# Editing a minibinder against a Flavobacteriales phosphatase

## The starting design

The starting design was a 68-residue minibinder that set two helices and a loop against a phosphatase from Flavobacteriales, whose sequence here may be a single domain of the enzyme.

Target: MKVYFPEKLDHFSNIKAILFDWDGVFHSGYKNHLGESLYSEADSMGLNMLRLGYYLKNGDIPYTGIITGEKNPTAHYLAEREHLNGLFYNVKDKKVILNFLKEQHNIEPNQVMFVFDDILDLSLAQQSGIRFMVNRDASKILKELVAHEGWTDFSTHLSGDEHAVRAICEFALDCMTIFKETINCRVEYGEVYQTYFKKRQEIHTQKMTVSDFQLVGG

Starting design: MMSEEDRAVARRLFRRARRLHKKGDAASKEERRRIADELNRRFDALEAKGIQVGANFGEDDDEPLDED

Here is the predicted structure of the unmutated complex.
Amino acid sequence: MKVYFPEKLDHFSNIKAILFDWDGVFHSGYKNHLGESLYSEADSMGLNMLRLGYYLKNGDIPYTGIITGEKNPTAHYLAEREHLNGLFYNVKDKKVILNFLKEQHNIEPNQVMFVFDDILDLSLAQQSGIRFMVNRDASKILKELVAHEGWTDFSTHLSGDEHAVRAICEFALDCMTIFKETINCRVEYGEVYQTYFKKRQEIHTQKMTVSDFQLVGG
Amino acid sequence: MMSEEDRAVARRLFRRARRLHKKGDAASKEERRRIADELNRRFDALEAKGIQVGANFGEDDDEPLDED
Repeated sequence: MKVYFPEKLDHFSNIKAILFDWDGVFHSGYKNHLGESLYSEADSMGLNMLRLGYYLKNGDIPYTGIITGEKNPTAHYLAEREHLNGLFYNVKDKKVILNFLKEQHNIEPNQVMFVFDDILDLSLAQQSGIRFMVNRDASKILKELVAHEGWTDFSTHLSGDEHAVRAICEFALDCMTIFKETINCRVEYGEVYQTYFKKRQEIHTQKMTVSDFQLVGG
Repeated sequence: MMSEEDRAVARRLFRRARRLHKKGDAASKEERRRIADELNRRFDALEAKGIQVGANFGEDDDEPLDED
């Protein structure tokens, strides 16, 4: 893990929303002719452990969303299976997502964690409270620019195919001093976990896209 | 896991960076960059040895007085 702003290491408990870009984050960016991609269950487990950790820390499950360029059946499947709050697709100017979170969920941009890999993410990253850039070895010049401009707080050495999402989730849990407690809660599978899980499974995934330069249900 | 000694060094670097961030002047920004470079050099060395790095500095609200 690279740390560009060490002062951000104690800001993780302030986060109320976690947004992941999909392509280049949960996988290397390859899609088949149907727009399908693969992801690792190690990354999906990390994501759910981070949500549990935030619940244990703050008493609430953070708003969790996935962002795709085009509609992606695999991202849709994961978001619904894990009862994520949002799936955003065809969002070219990703700043509209921050307006949605503020207006509909009372979540300020500085309470957003954003995990990204590429150029189209930079407008959202520049306004987010905690930013993680996922590695791609082909993007050395972009990584240097992003680091020099201060557009990310952290970056992974791991690419999307190397479980970067898992590493980010474990790092965030460790920064909140709740990693061991979170693991124990899940392993015990007791009343605390079952209460969390029931609340999580009640979340309805809202699918949203851009129509006429505005974010709408889709 | 990071040793307690490695965590203690990282904790001092982090607390110094936090204090400098509150100042916000140009000299404080440059010193924060030097602190980030030192922290990254230490994290890279630990990861090269197969030690997972982290930032667990103890309780969220339980920090000793910072006299630096």

All structures were modelled, and designs were judged by their predicted interfaces, with no affinity ever measured.

On the binder's first helix, Phe14, Ala17 and His21 covered the target's Pro6, Glu7, Leu9 and Asp10, while Arg7 and Arg18 formed salt bridges to target Asp174 and Asp10, respectively. The second helix ran along the target's N-terminus, with binder Leu39, Asn40 and Phe43 around target Val3, and Arg32, Asp44 and Glu47 making polar contacts. The binder's loop reached target Leu9 and the stretch from Glu170 to Thr177.

Each mutant was built from and compared with the best design so far, called the reference.

## R7A/L39R

This mutant was predicted to weaken binding, and the model could not place it with confidence. Binder Arg7 had paired with target Asp174, and Leu39 had rested on target Val3 and Pro6. Alanine cannot form that salt bridge, and arginine brings a charge to a nonpolar patch, so either edit could have been responsible.

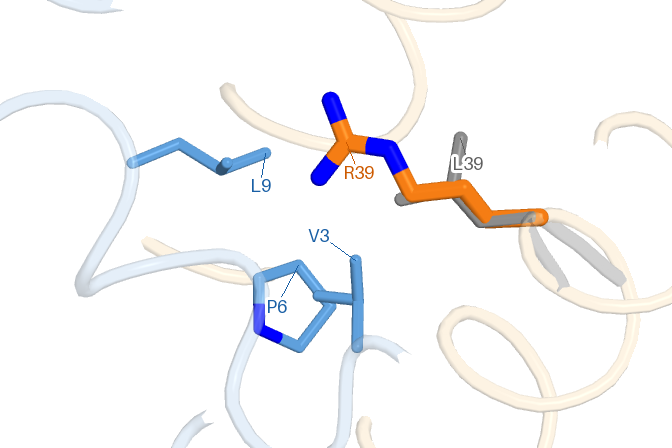
L39R, laid onto the earlier design's pose near target Val3, Pro6 and Leu9, with the old side chain gray, the new one orange and target residues blue. Only one of the repeated predictions is pictured each time, with dashes for its possible hydrogen bonds; a bond that most other predictions lack is treated as absent in the text.

## A10V/F57Q

The pair was predicted to boost binding and became the reference. Binder position 10 made no lasting target contact as alanine or valine. In the loop, Phe57 had leaned on target Leu9, whereas Gln57 hydrogen-bonded through its backbone to target Thr177. Elsewhere, binder Arg32 gained contact with target Phe5, and Asp44 lost its hydrogen bond to target His157. A polar residue may have let the loop settle differently, but the two edits were not tested separately.

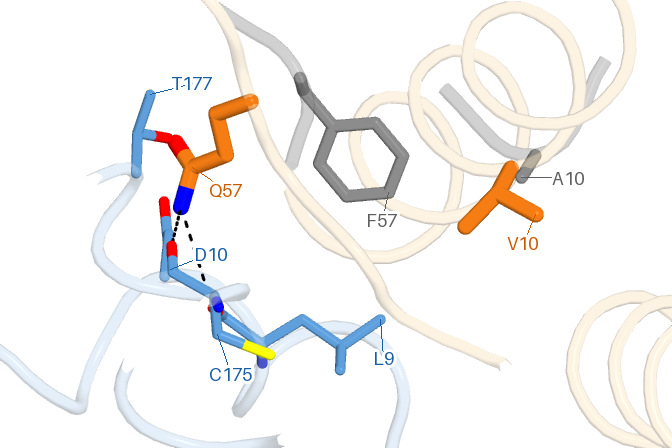
F57Q and A10V, with target Leu9, Asp10, Cys175 and Thr177.

## F14Y/L39F

By the model, this mutant was far less likely to bind, and it had no reliable pose. In the reference, binder Phe14 lay against target Leu9 and Asp10, and Leu39 against Val3 and Pro6. Both edits added bulk, a hydroxyl in one case and a ring in the other, which may have crowded a close fit.

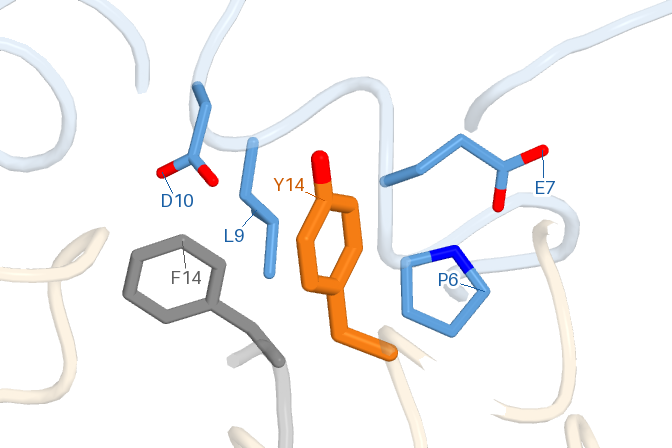
F14Y, with target Pro6, Glu7, Leu9 and Asp10.

## F43P

F43P alone was predicted to diminish binding sharply. Binder Phe43 had spanned target Val3 and Phe171, and without it no convincing arrangement emerged. Proline removes the aromatic surface and also lacks the backbone NH that a helix needs, so the cause could have been lost packing, a distorted second helix, or both.

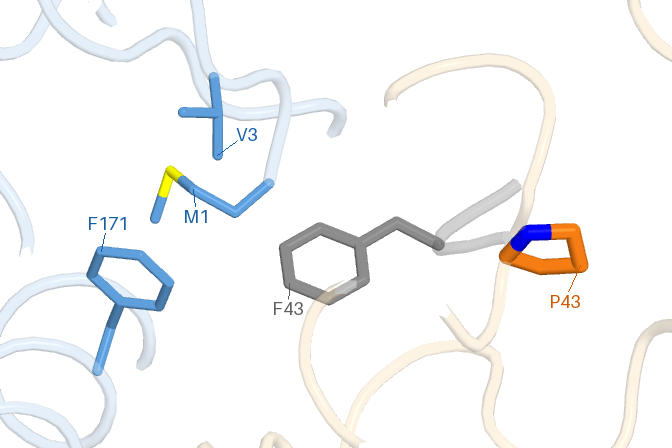
F43P, with target Met1, Val3 and Phe171.

## E47R

With E47R, the design was predicted to bind much worse. Binder Glu47 had hydrogen-bonded to target His157 and the backbone of Met1; the mutant's position on the target was uncertain. Arginine is longer and positive, and its side chain donates hydrogen bonds rather than accepting them. The result suggested that this spot by the target's N-terminus suits an acidic acceptor.

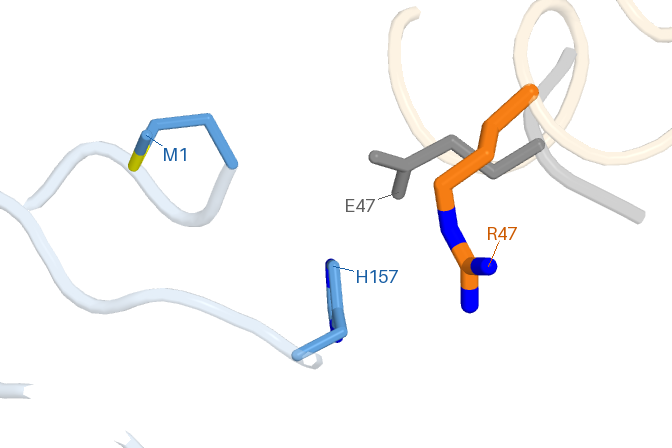
E47R, with target Met1 and His157.

## R32N/N40Q

These edits were predicted to weaken binding greatly, leaving no trustworthy pose. Binder Arg32 had lain along target Phe5 and Glu7, forming a salt bridge with the latter, and asparagine has neither its reach nor its charge. Binder Asn40 had touched target Lys2 and Val3 and hydrogen-bonded to the Val3 backbone. Glutamine keeps the amide but extends it by a carbon, possibly too far for that bond.

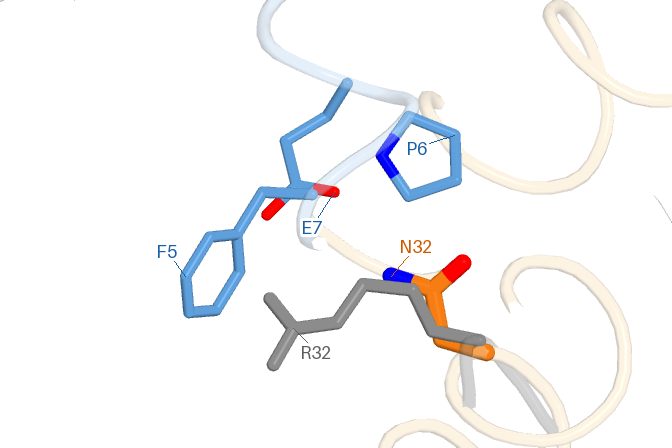
R32N, laid onto the earlier design's pose, with target Phe5, Pro6 and Glu7.

## R7E/F14L

The model rated this mutant much less likely to bind and could not dock it reliably. R7E put a negative charge where the binder had paired with target Asp174, inviting repulsion. F14L kept a hydrophobic residue but shrank the surface that had covered target Leu9 and Asp10. Their shares of the loss could not be separated.

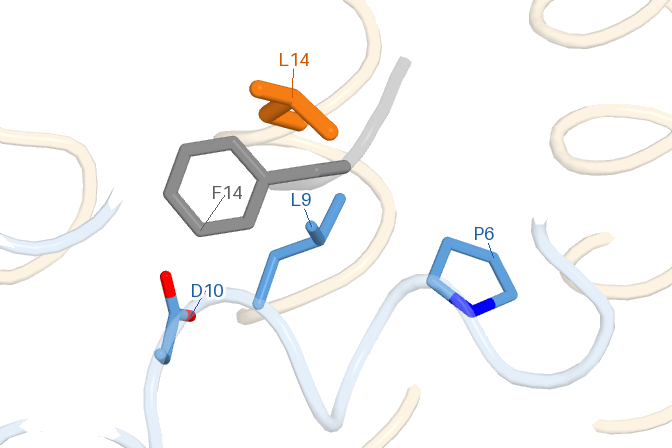
F14L, with target Pro6, Leu9 and Asp10.

## R7L/A17G

A large drop in binding was predicted, with no well-defined complex. Leucine could not replace the salt bridge from binder Arg7 to target Asp174. Glycine removed the methyl group with which binder Ala17 had touched target Pro6, and its flexibility may also have loosened the first helix.

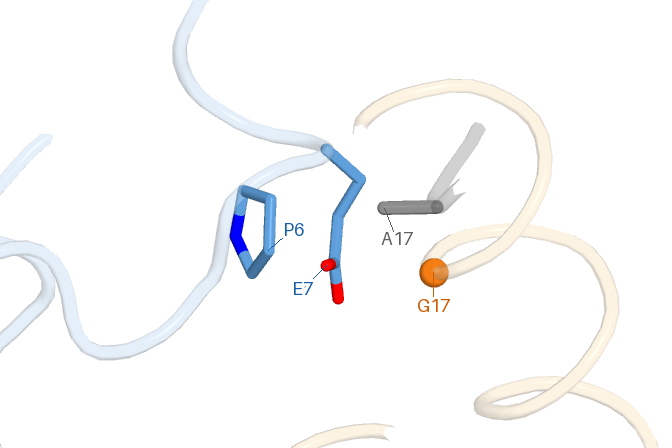
A17G, with target Pro6 and Glu7.

## F43I/G58L

This combination was predicted to bind far worse, and its placement was doubtful. Isoleucine is hydrophobic but shorter than binder Phe43, and perhaps could not reach both target Val3 and Phe171. Binder Gly58 had only grazed target Thr177, so leucine there may have crowded or stiffened the loop.

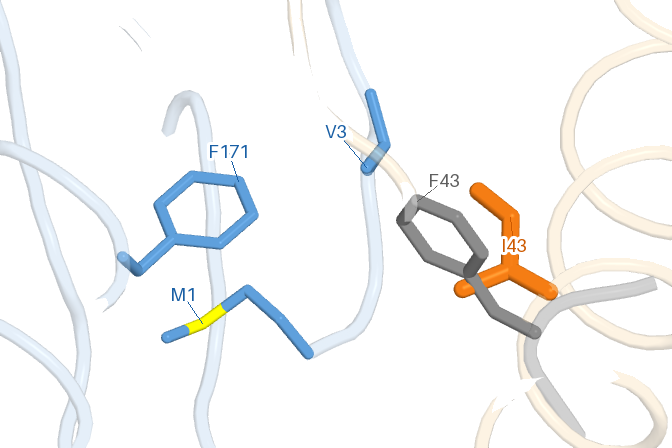
F43I, with target Met1, Val3 and Phe171.

## R32L/E47K

Together, these edits were predicted to diminish binding severely, and the model settled on no dependable pose. Leucine gave up binder Arg32's charge pairing with target Glu7. Lysine reversed the charge of binder Glu47, the partner of target Met1 and His157. This agreed with E47R, although the accompanying edit prevented a clean comparison.

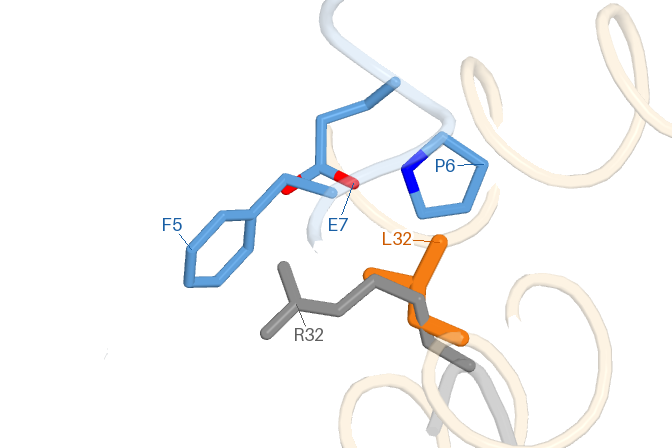
R32L, with target Phe5, Pro6 and Glu7.

## G54N

G54N made the design far less likely to bind, by the model. Binder Gly54 had only brushed target Phe171 and Asp174, yet the mutant could not be positioned with any certainty. The lost contacts were too faint to explain this; the asparagine side chain may have been too large for the gap between loop and target.

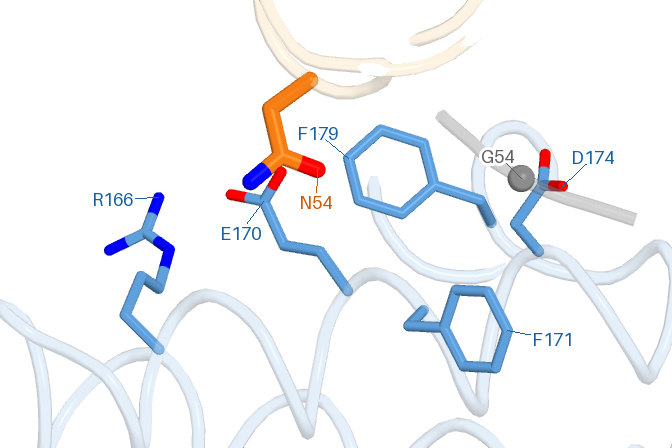
G54N, laid onto the earlier design's pose, with target Arg166, Glu170, Phe171, Asp174 and Phe179.

## H21V/L39I

This mutant was predicted to strengthen binding and replaced the reference, retaining A10V/F57Q. Binder Val21 touched target Glu7, as histidine had. Ile39 stayed on target Val3, though Leu39's contact with Pro6 was absent in this model. Binder Arg32 also lost target Phe5, and Asn56 lost a backbone hydrogen bond to target Asp174. These contacts did not explain the gain. Unlike arginine or phenylalanine, isoleucine at least kept position 39 aliphatic and the same size.

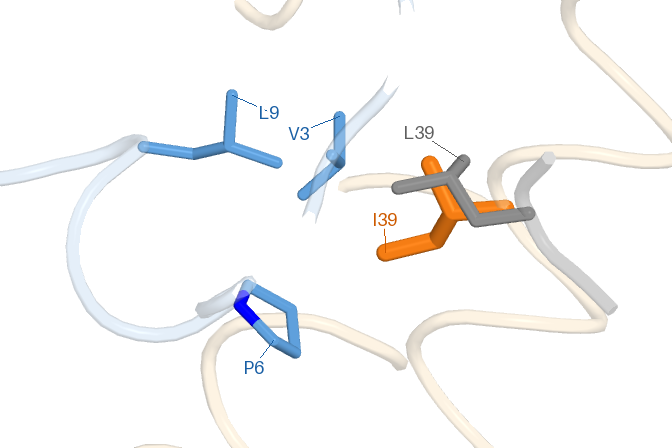
L39I, with target Val3, Pro6 and Leu9.

## Q52I

Q52I was predicted to bind worse. In the reference, binder Gln52 lightly touched target Ala167 and Glu170, whereas isoleucine held no consistent contact. Binder Phe43 also lost touch with target Phe171. A branched, nonpolar residue may have been a poor neighbor for the acidic Glu170, or may have shifted the loop.

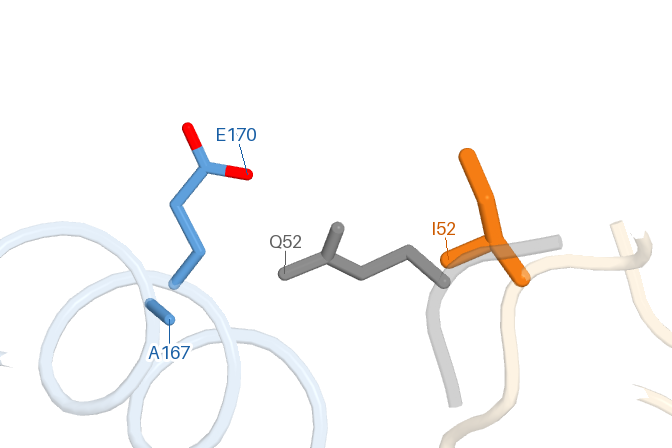
Q52I, with target Ala167 and Glu170.

## R7Q/F43M

The prediction was much weaker binding, without a credible pose. Glutamine removed the charge that binder Arg7 offered target Asp174. Methionine swapped the rigid ring of binder Phe43, which met target Val3 and Phe171, for a flexible chain. The result fitted a preference for phenylalanine there, but did not isolate it.

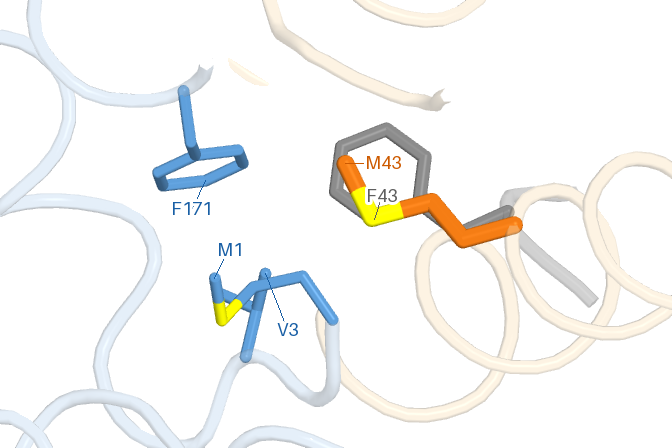
F43M, with target Met1, Val3 and Phe171.

## G54S

G54S was predicted to boost binding, and this mutant became the reference. Where binder Gly54 had skimmed the surface, serine hydrogen-bonded to target Asp174. Given the G54N result, the site seemed to have room for a small hydroxyl but not a larger amide.

Other contacts shifted too: binder Phe14 gained target Val3 and left Asp10, Arg18 and Arg32 settled against target Glu7, and binder Ile35 lost target Pro6. Binder Arg7 also lost its salt bridge to Asp174, so that bridge appeared dispensable, at least with Ser54 present.

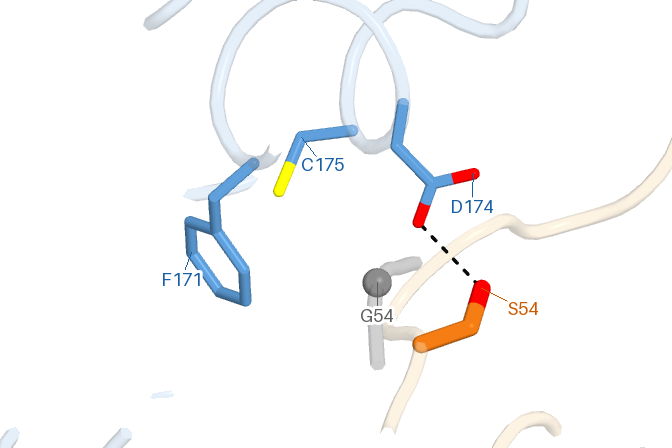
G54S, with target Phe171, Asp174 and Cys175.

## R18E/R32M

This pair was predicted to weaken binding greatly. Binder Arg18 had formed a salt bridge with target Asp10 and touched Glu7 and Leu9. Glu18 still met Asp10, but now set one negative charge beside another. Met32 only grazed target Pro6 and Glu7, without Arg32's salt bridge. In the binder's loop, Asn56 gained a hydrogen bond to target Thr177, and Gln57 lost contact with target Leu9. Losing both positive partners of this acidic patch was the likeliest cause.

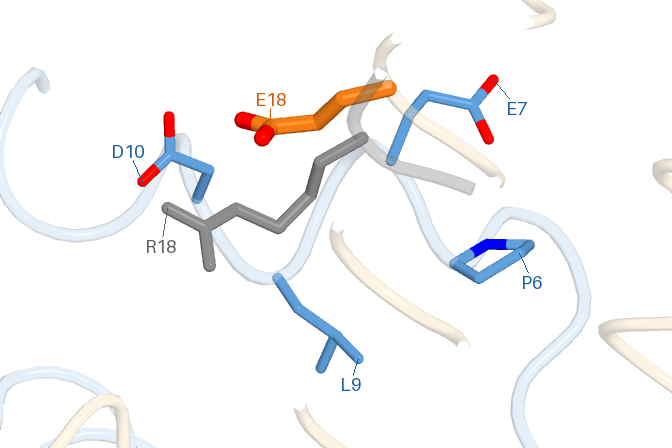
R18E, with target Pro6, Glu7, Leu9 and Asp10.

## The final design

The best design carried A10V/H21V/L39I/G54S/F57Q. It had a confidently modelled interface and was predicted to bind far better than the start.

Final design: MMSEEDRAVVRRLFRRARRLVKKGDAASKEERRRIADEINRRFDALEAKGIQVSANQGEDDDEPLDED

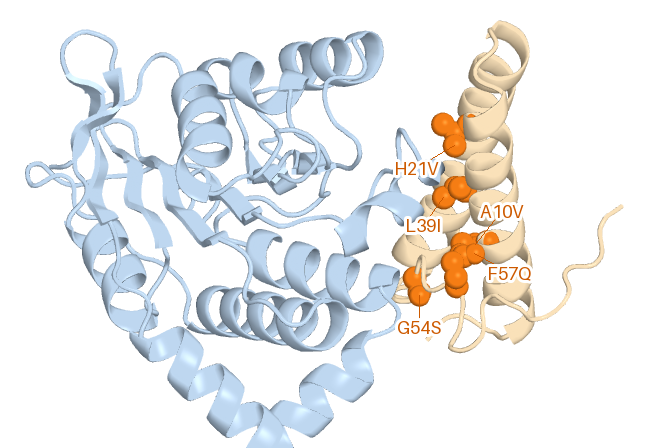
The whole final complex, with the target pale blue, the binder pale orange and side chains that differ from the start as orange spheres.

## What this target wants

The predictions favor a close-fitting nonpolar cover for target Val3, Pro6 and Leu9, supplied by binder Phe14, Ala17, Ile39 and Phe43. Around it, they favor matched polar partners: binder Arg18 and Arg32 for target Asp10 and Glu7, Asn40 for the Val3 backbone, Asp44 for Lys2, and Glu47 for Met1 and His157. In the loop, they favor a small hydrogen-bond donor at binder position 54, joining Ala55 and Asn56 around target Asp174.

Single edits argue most directly against proline at binder position 43, arginine at 47, asparagine at 54 and isoleucine at 52. Paired edits suggest, less firmly, avoiding extra bulk or charge at 39, replacement of Phe14, and loss of the positive charges facing target Glu7 and Asp10.